# Tuning a minibinder against a bacterial cupin domain

The target is a bacterial cupin type-2 domain-containing protein.

Target sequence: MPNRIDRDLEVELHDVFHVQQVTRDTPIEEAVGADLVTMESGQSSQTHRHNFSETVLFFLGGEATVFINDAPHAVSAGDRILIHKAEYHSVATSAVSGCSFLSVQTPPILSKATGFRDLEWREGGSAARD

Starting binder: NETAAERIIRSMPFNEEAAKENLREAAEFMLEKAEAYLRRMREEAKEEGEDEEEFKEKEERFRKGLREFMELIEEFLETIRRIQEQ

The two are predicted to dock like this:
Amino acid sequence: MPNRIDRDLEVELHDVFHVQQVTRDTPIEEAVGADLVTMESGQSSQTHRHNFSETVLFFLGGEATVFINDAPHAVSAGDRILIHKAEYHSVATSAVSGCSFLSVQTPPILSKATGFRDLEWREGGSAARD
Amino acid sequence: NETAAERIIRSMPFNEEAAKENLREAAEFMLEKAEAYLRRMREEAKEEGEDEEEFKEKEERFRKGLREFMELIEEFLETIRRIQEQ
């Protein structure tokens, strides 16, 4: 068996998040979920939460505001922000800069065994059927 | 080909040292969580009466995967550097 993960990481668009799923299809995928996420400038994500997973965002570049229960937290490269289970959150970028962060979720929000994705949109937002 | 993620990273303000440090902190965090998961797997195996040799093989596969993930993290650090140099 190969000793390294030698595949192009697929970029998927989830809301305004350009996501590359780093731990998918690795032997540890059930232990921890990690995604490289980028956002363009002038974007605002829909507000959502994860009911069973804790999320830590490790900011790598650019600038953003992370809203947690509607409270703003300004972040840039080098900042780390913890989002507790069930806390509503969103990420917004200004017209000046996009951002990039590593999103780490424990446990992972997607179960391949069941197809369950631990993702709940806030009702006040426009809910697209996905 | 350049991914959308690479284009965005190239075009935004970027502090390479801060990014590298934060990615290393992320790797440490993920390692801690992966090791906790492995401990739970071992406890589960004991409760189910799983054969010790069978569990040993499962544990070895998981630990190999963990080493490979750590290599992937190092590759991300190099990728950030390459994007910066373009």

All structures and binding outcomes here are computed predictions, and none has been measured.

## Candidate 1

The binder swaps are Thr3 to Asp, near the N-terminus and away from the target, and Glu75 to His in helix 3, where the glutamate forms a salt bridge with target Arg4.

The model sees about the same chance of binding, so the starting binder remains the working design. His75 only grazes target Arg7, which suggests the lost bridge contributes little.

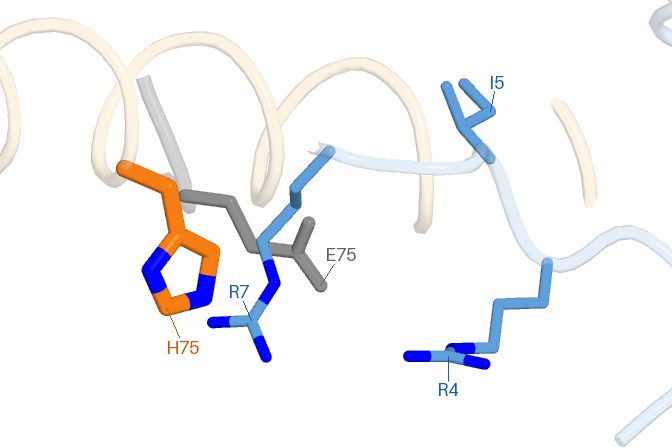
Glu75 to His near target Arg4, Ile5 and Arg7, with the old side chain gray, the new one orange and target residues blue. The close-ups each come from a single predicted structure, whose polar contacts are dashed; the text follows the consensus of the predictions, so the two can differ.

## Candidate 2

Helix 3 takes Lys64 to Ser, Gly65 to Asp, Glu68 to Lys and Glu71 to Leu. Only Gly65 reaches the target, brushing Pro27 and Ile28.

The calculation disfavors this set, and it is dropped. Asp65 now rests against target Pro27, while the others still make no steady contact. A carboxylate may suit that nonpolar spot poorly, though the swaps cannot be separated.

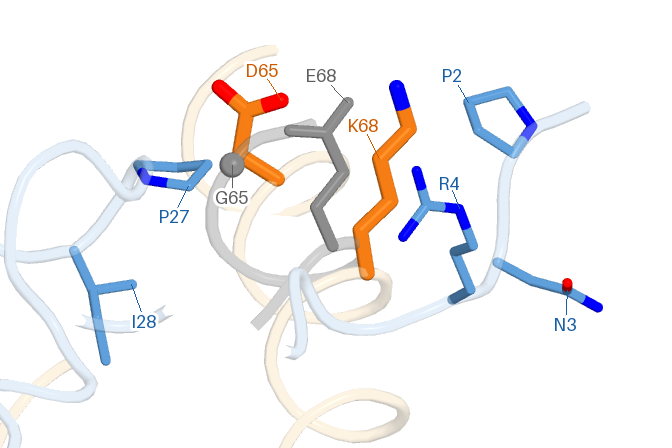
Gly65 to Asp and Glu68 to Lys, with target Arg4, Pro27 and Ile28.

## Candidate 3

Ile9 to Phe changes a helix 1 residue lying on target Thr38. Ile73 to Met changes a helix 3 residue with no steady target contact.

This pair is more likely to bind, by the model, and becomes the working design. Phe9 only skims target Thr38 and Ser100, but Met73 reaches target Leu102, and binder Phe76 settles on target Leu60. The long, flexible methionine plausibly fills space against the hydrophobic sheet, although neither swap is tested alone.

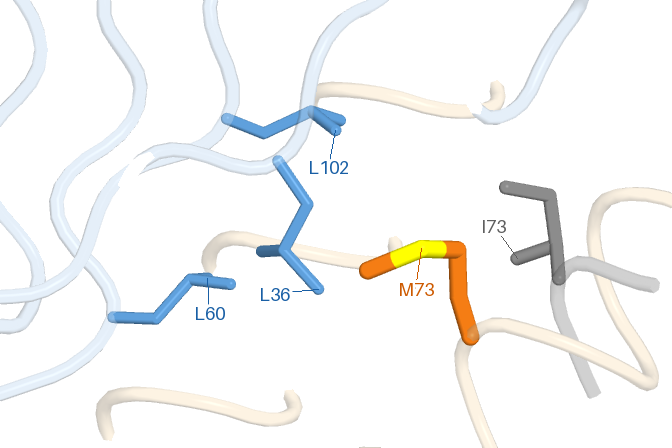
Ile73 to Met beside target Leu36, Leu60 and Leu102.

## Candidate 4

Here the swaps are Leu23 to Tyr in helix 2, where the leucine just reaches target Leu60, and Arg82 to Leu in helix 3, off the interface.

Binding becomes less likely, by the model, so neither stays. Tyr23 does lean on target Leu60, but binder Phe69 leaves target Leu102, and binder Glu6 approaches the like-charged target Asp6. The bulky ring may be nudging the helices out of position.

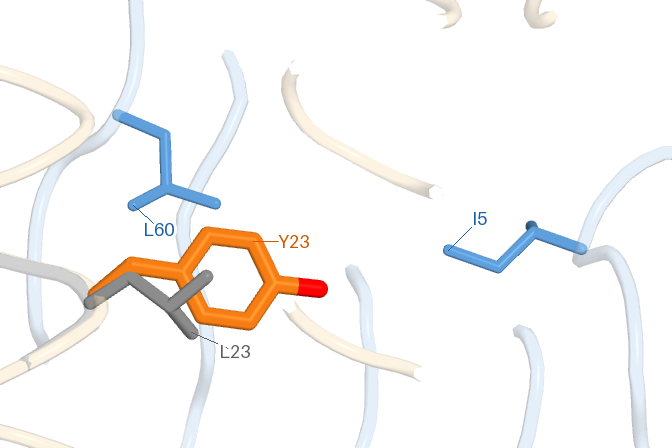
Leu23 to Tyr with target Ile5 and Leu60.

## Candidate 5

Leu23, at the edge of target Leu60, goes to Val. With it comes Leu72 to Glu, at a helix 3 position touching target Arg4, Ile5, Leu9 and Val22.

The calculation favors the pair, and both swaps join the working design. Val23 sits against target Leu60, and Glu72 gives up target Leu9 and Val22 but forms a salt bridge with Arg4. Tyrosine also reached Leu60, so any benefit at position 23 probably comes from valine's compactness. The new charge pair may help too.

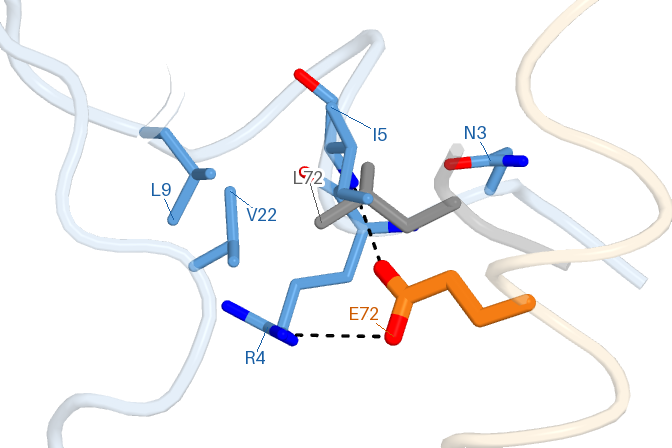
Leu72 to Glu among target Arg4, Ile5, Leu9 and Val22.

## Candidate 6

Phe29 to Ile replaces a helix 2 ring lying across target Val56, Phe58 and Val104. Arg82 to Lys changes a residue clear of the target.

This candidate is far less likely to bind, by the model, and is set aside. Ile29 keeps only target Phe58, and Lys82 makes no steady contact. The likely cause is that a shorter, branched side chain cannot cover the broad hydrophobic patch.

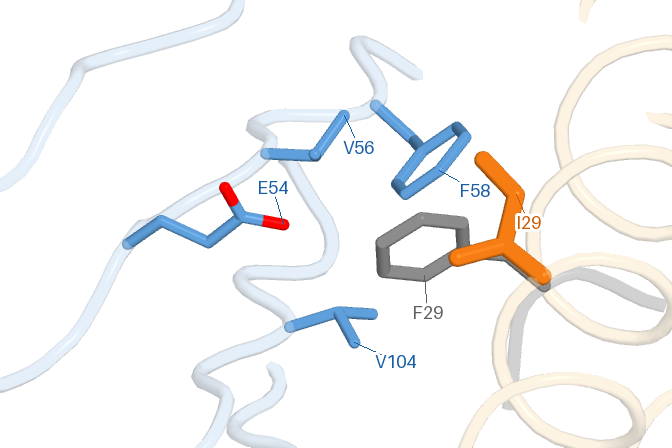
Phe29 to Ile over target Val56, Phe58 and Val104.

## Candidate 7

Two binder rings are swapped: Phe29 to Arg, over that same patch, and Phe62 to Arg in helix 3, against target Ile28 and Ala31.

The calculation strongly disfavors the result, and the working design stands. The model cannot place this binder reliably, so there are no new contacts to interpret. Burying charges on nonpolar surfaces is presumably costly, but either swap could be responsible.

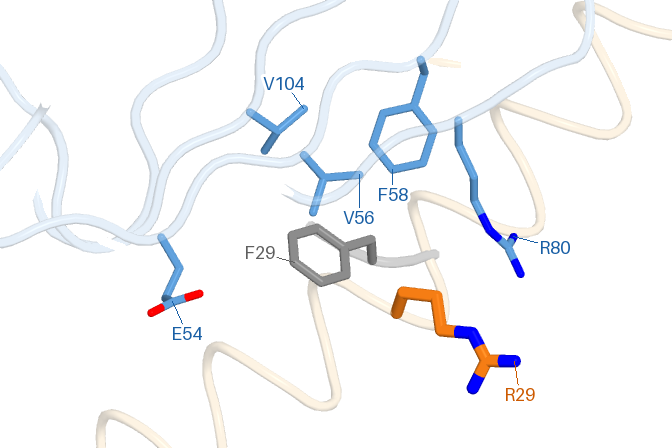
Phe29 to Arg with target Val56, Phe58, Arg80 and Val104.

## Candidate 8

Helix 1 takes Ala5 to Ile and Ile8 to Val, while helix 3 takes Phe62 to Tyr and Lys64 to Gln. Ile8 touches target Thr38 and Glu40, Phe62 touches target Ile28 and Ala31, and the other two have no steady partner.

By the model, binding is more likely, and all four swaps are carried forward. Ile5 reaches target Val11, His18 and Thr38, Val8 adds target Gly98, and binder Arg7 pairs with target Glu40. Tyr62 keeps the old ring contacts, adds target Pro27 and hydrogen-bonds to target Glu30. Gln64 stays clear.

A better-seated helix 1 and the new hydroxyl are both plausible contributors. Binder Glu72 loses its bridge to target Arg4, so that pairing appears dispensable.

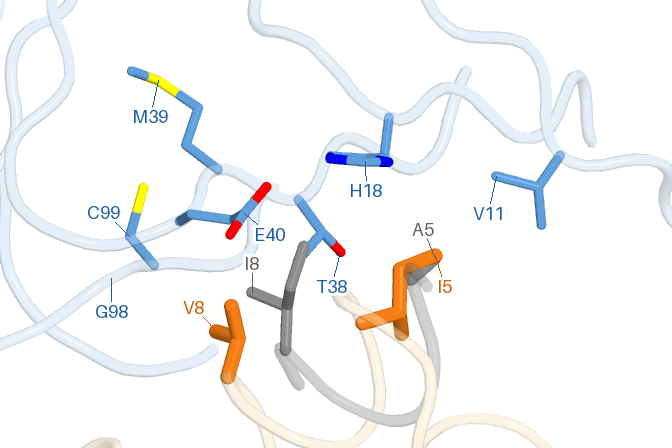
Ile8 to Val and Ala5 to Ile against target Val11, His18, Thr38, Glu40 and Gly98.

## Candidate 9

Met12 to Gln alters the loop after helix 1, where methionine lies on target Gly61, Gly62 and Cys99. Met30 to Val alters a helix 2 contact with target Val32, Ala34 and Val104.

The pair is disfavored by the calculation and discarded. Gln12 shifts to target Ser97, and Val30 no longer reaches target Ala34. Both sites probably prefer a long nonpolar side chain, with glutamine too polar and valine too short.

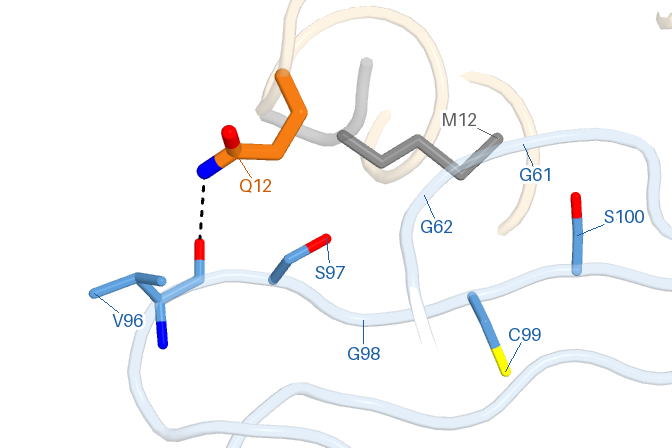
Met12 to Gln near target Gly61, Gly62, Ser97 and Cys99.

## Candidate 10

The swaps are Ala4 to Val in helix 1, beside target Glu40, and Lys46 to Ala in helix 2, outside the interface.

The calculation has no real preference, so the working design is unchanged. Val4 adds a contact with target His18, and Ala46 stays clear. Extra packing at this edge seems to add little.

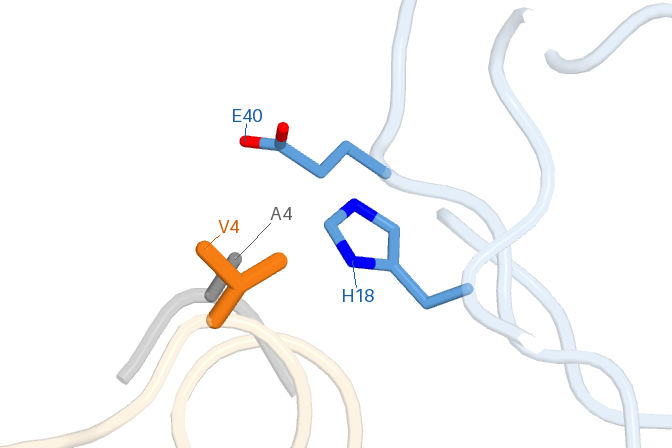
Ala4 to Val beside target His18 and Glu40.

## Candidate 11

Phe9, lightly touching target Thr38 and Ser100, goes to Tyr. Glu25 to Gly removes a helix 2 side chain that rests on target Phe58 and forms a salt bridge with target Arg80.

Predicted binding hardly moves, and neither swap is kept. Tyr9 also grazes target Gln20 and Leu36, while Gly25 retains only faint contact. Unless the effects cancel, this salt bridge is another optional one.

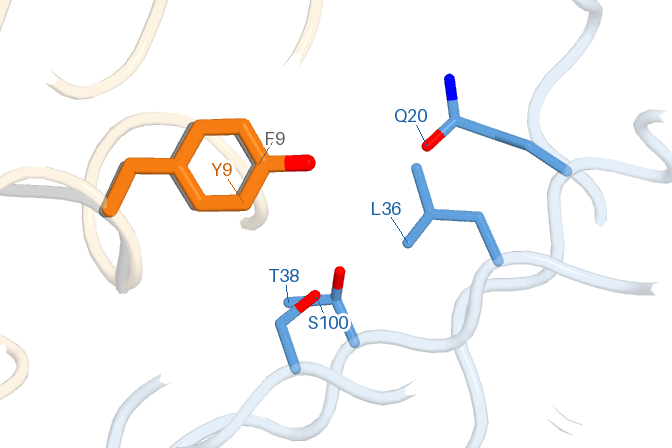
Phe9 to Tyr near target Gln20, Leu36, Thr38 and Ser100.

## Candidate 12

Val8 to Thr adds a hydroxyl beside target Thr38, Glu40 and Gly98. Tyr37 to Glu replaces a helix 2 ring on target Glu30 and Ala31.

This version is about as likely to bind, by the model, and is not adopted. Thr8 keeps target Thr38 and Gly98, Glu37 loses contact, and binder Arg7 no longer pairs with target Glu40. Threonine's valine-like shape may be enough, and Tyr37 looks peripheral.

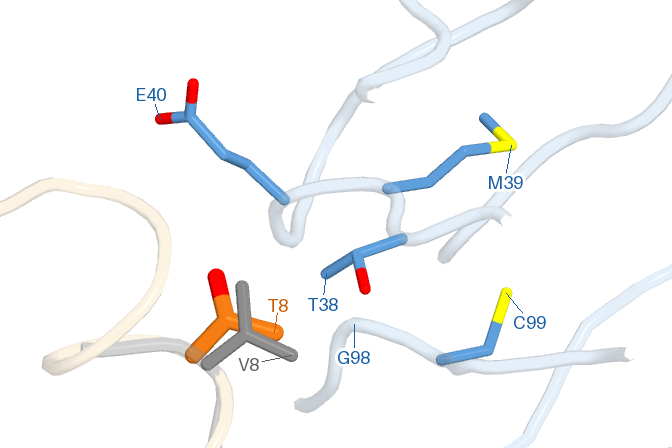
Val8 to Thr with target Thr38, Glu40 and Gly98.

## Candidate 13

The swaps are Ile5 to Leu, Pro13 to Ile, Lys46 to Glu and Phe76 to Tyr. Ile5 lies on target Val11, His18 and Thr38, and Phe76 on target Leu36 and Leu60. Loop residue Pro13 makes a backbone hydrogen bond with target Gly62, while Lys46 is off the interface.

The calculation disfavors this set heavily, and it goes no further. The binder shifts: Leu5 loses its partners, Ile13 loses the hydrogen bond, and Tyr76 moves to target Val22. Proline's rigidity may have held the loop in place, but no single swap can be blamed.

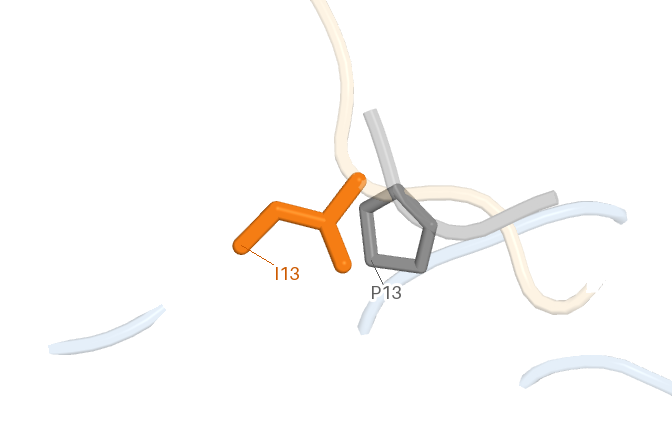
Pro13 to Ile with the old binder laid onto the new pose, where no target residue is close enough to draw.

## Candidate 14

Helix 2 takes Ala19 to Ser at target Leu60, Phe29 to Tyr on the Val56, Phe58 and Val104 patch, and Ala34 to Ile at target Ile28. Phe76 to Ala removes the ring on target Leu36 and Leu60.

The model rates binding about equally likely, so the working design stays. Tyr29 still covers the patch and hydrogen-bonds to target Glu54 and Thr106, supporting the idea that the ring matters. Ser19 bonds to the target Leu60 backbone, Ile34 adds target Val32, and Ala76 only brushes target Leu36. Gains and losses may offset each other.

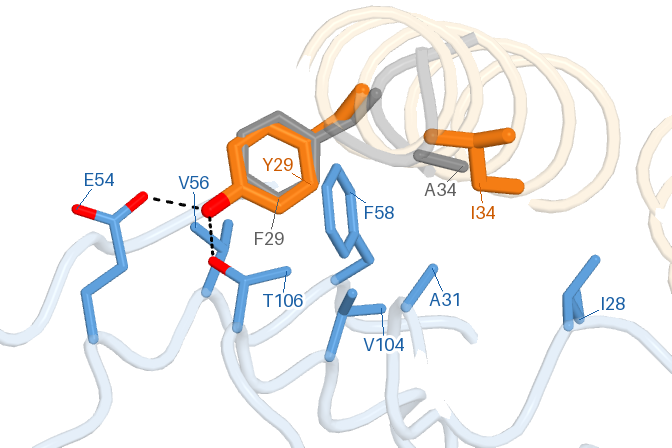
Phe29 to Tyr and Ala34 to Ile with target Ile28, Glu54, Val56, Phe58, Val104 and Thr106.

## Candidate 15

Asn22 to Ile changes a helix 2 residue that touches target Phe58 and Gly78 and hydrogen-bonds to the backbone of target Phe59 and Asp79. Glu68 to His changes one with no steady contact.

The calculation neither favors nor disfavors the pair, which is left behind. Ile22 lies against target Phe58, Leu60 and Gly78, and His68 skims target Thr26 and Pro27. Hydrophobic packing may compensate for the lost hydrogen bonds.

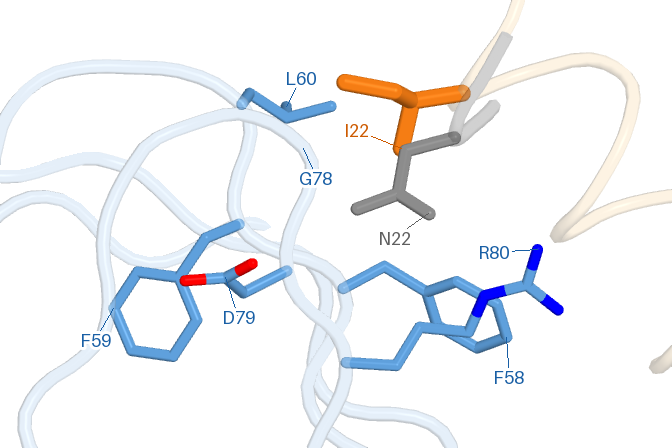
Asn22 to Ile among target Phe58, Phe59, Leu60, Gly78 and Asp79.

## Candidate 16

Met12 to Gln returns at target Gly61, Gly62 and Cys99. It comes with Lys33 to Thr at target Thr106, Lys58 to Gly at a salt bridge with target Glu30, and Phe76 to Lys at target Leu36 and Leu60.

Binding is much less likely, by the model, and nothing is kept. Gln12 again moves to target Ser97, now with a hydrogen bond. Thr33 keeps its partner, Gly58 loses the bridge, and Lys76 retains only target Leu36. Losing methionine is a recurring suspect. Since the alanine candidate held steady, any harm at position 76 may come from lysine's charge.

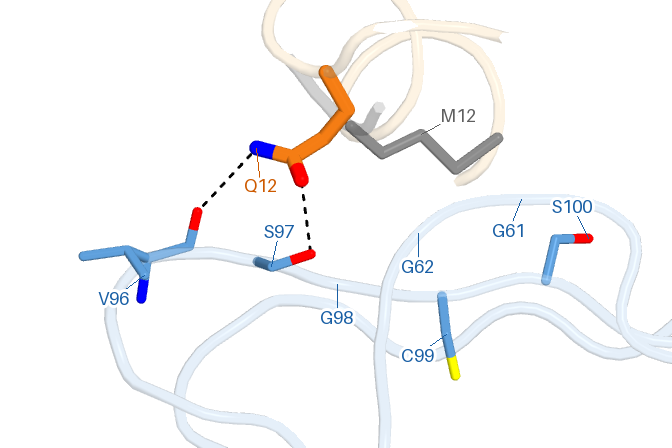
Met12 to Gln with target Gly61, Gly62, Ser97 and Cys99.

## Candidate 17

The swaps are Phe14 to Leu, Ala19 to Val, Asn22 to His and Arg61 to His. Loop residue Phe14 grazes target Leu60 and Gly61, Ala19 meets target Leu60, Asn22 bonds to the target Phe59 and Asp79 backbone, and Arg61 in helix 3 rests on target Pro27.

The set is strongly disfavored by the calculation and is dropped. Most contacts survive, though His22 loses the bond to target Phe59, and binder Lys58 parts from target Glu30. The Ile22 candidate lost both backbone bonds without penalty, so the contacts do not explain this drop. Crowding at positions 19 and 22 is one possibility.

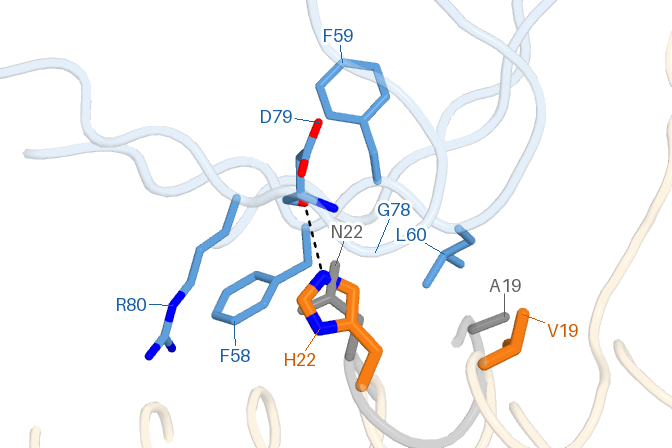
Asn22 to His and Ala19 to Val beside target Phe58, Phe59, Leu60 and Asp79.

## What this target wants

The best design is candidate 8, which includes the swaps from candidates 3 and 5. By the model, it is far more likely to bind than the starting binder, and its interface is confidently predicted.

Final binder: NETAIERVFRSMPFNEEAAKENVREAAEFMLEKAEAYLRRMREEAKEEGEDEEEFKEKEERYRQGLREFMEEMEEFLETIRRIQEQ

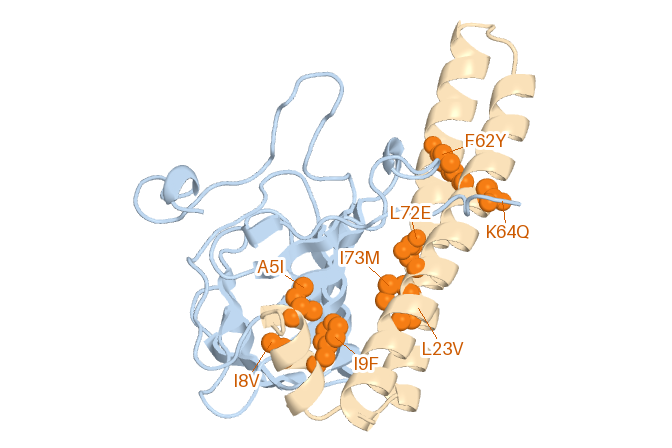
The final complex, with the target pale blue, the binder pale orange and side chains that differ from the start as orange spheres.

The predictions favor broad nonpolar coverage of the target's sheet. The clearest preference is an aromatic ring, Phe or Tyr, at binder position 29, over target Val56, Phe58 and Val104. They also favor keeping Met12 and Pro13 along the target's Gly61 and Gly62 turn, and Met30 beside target Val32 and Ala34.

The supporting positions were changed in groups, so their roles are less certain. The favored designs have branched Ile5 and Val8 around target Thr38, compact residues at 19 and 23 near target Leu60, and Met73 toward target Leu36 and Leu102. Binder Tyr62 covers target Ile28 and Ala31 while bonding to Glu30, and position 22 appears to accept Asn or Ile.

The calculations argue against shortening the central hydrophobic side chains, crowding target Leu60, or placing charge at binder positions 29, 62 or 76. Salt bridges to target Arg4, Glu40 and Arg80 come and go with little predicted consequence, so the nonpolar fit deserves attention first.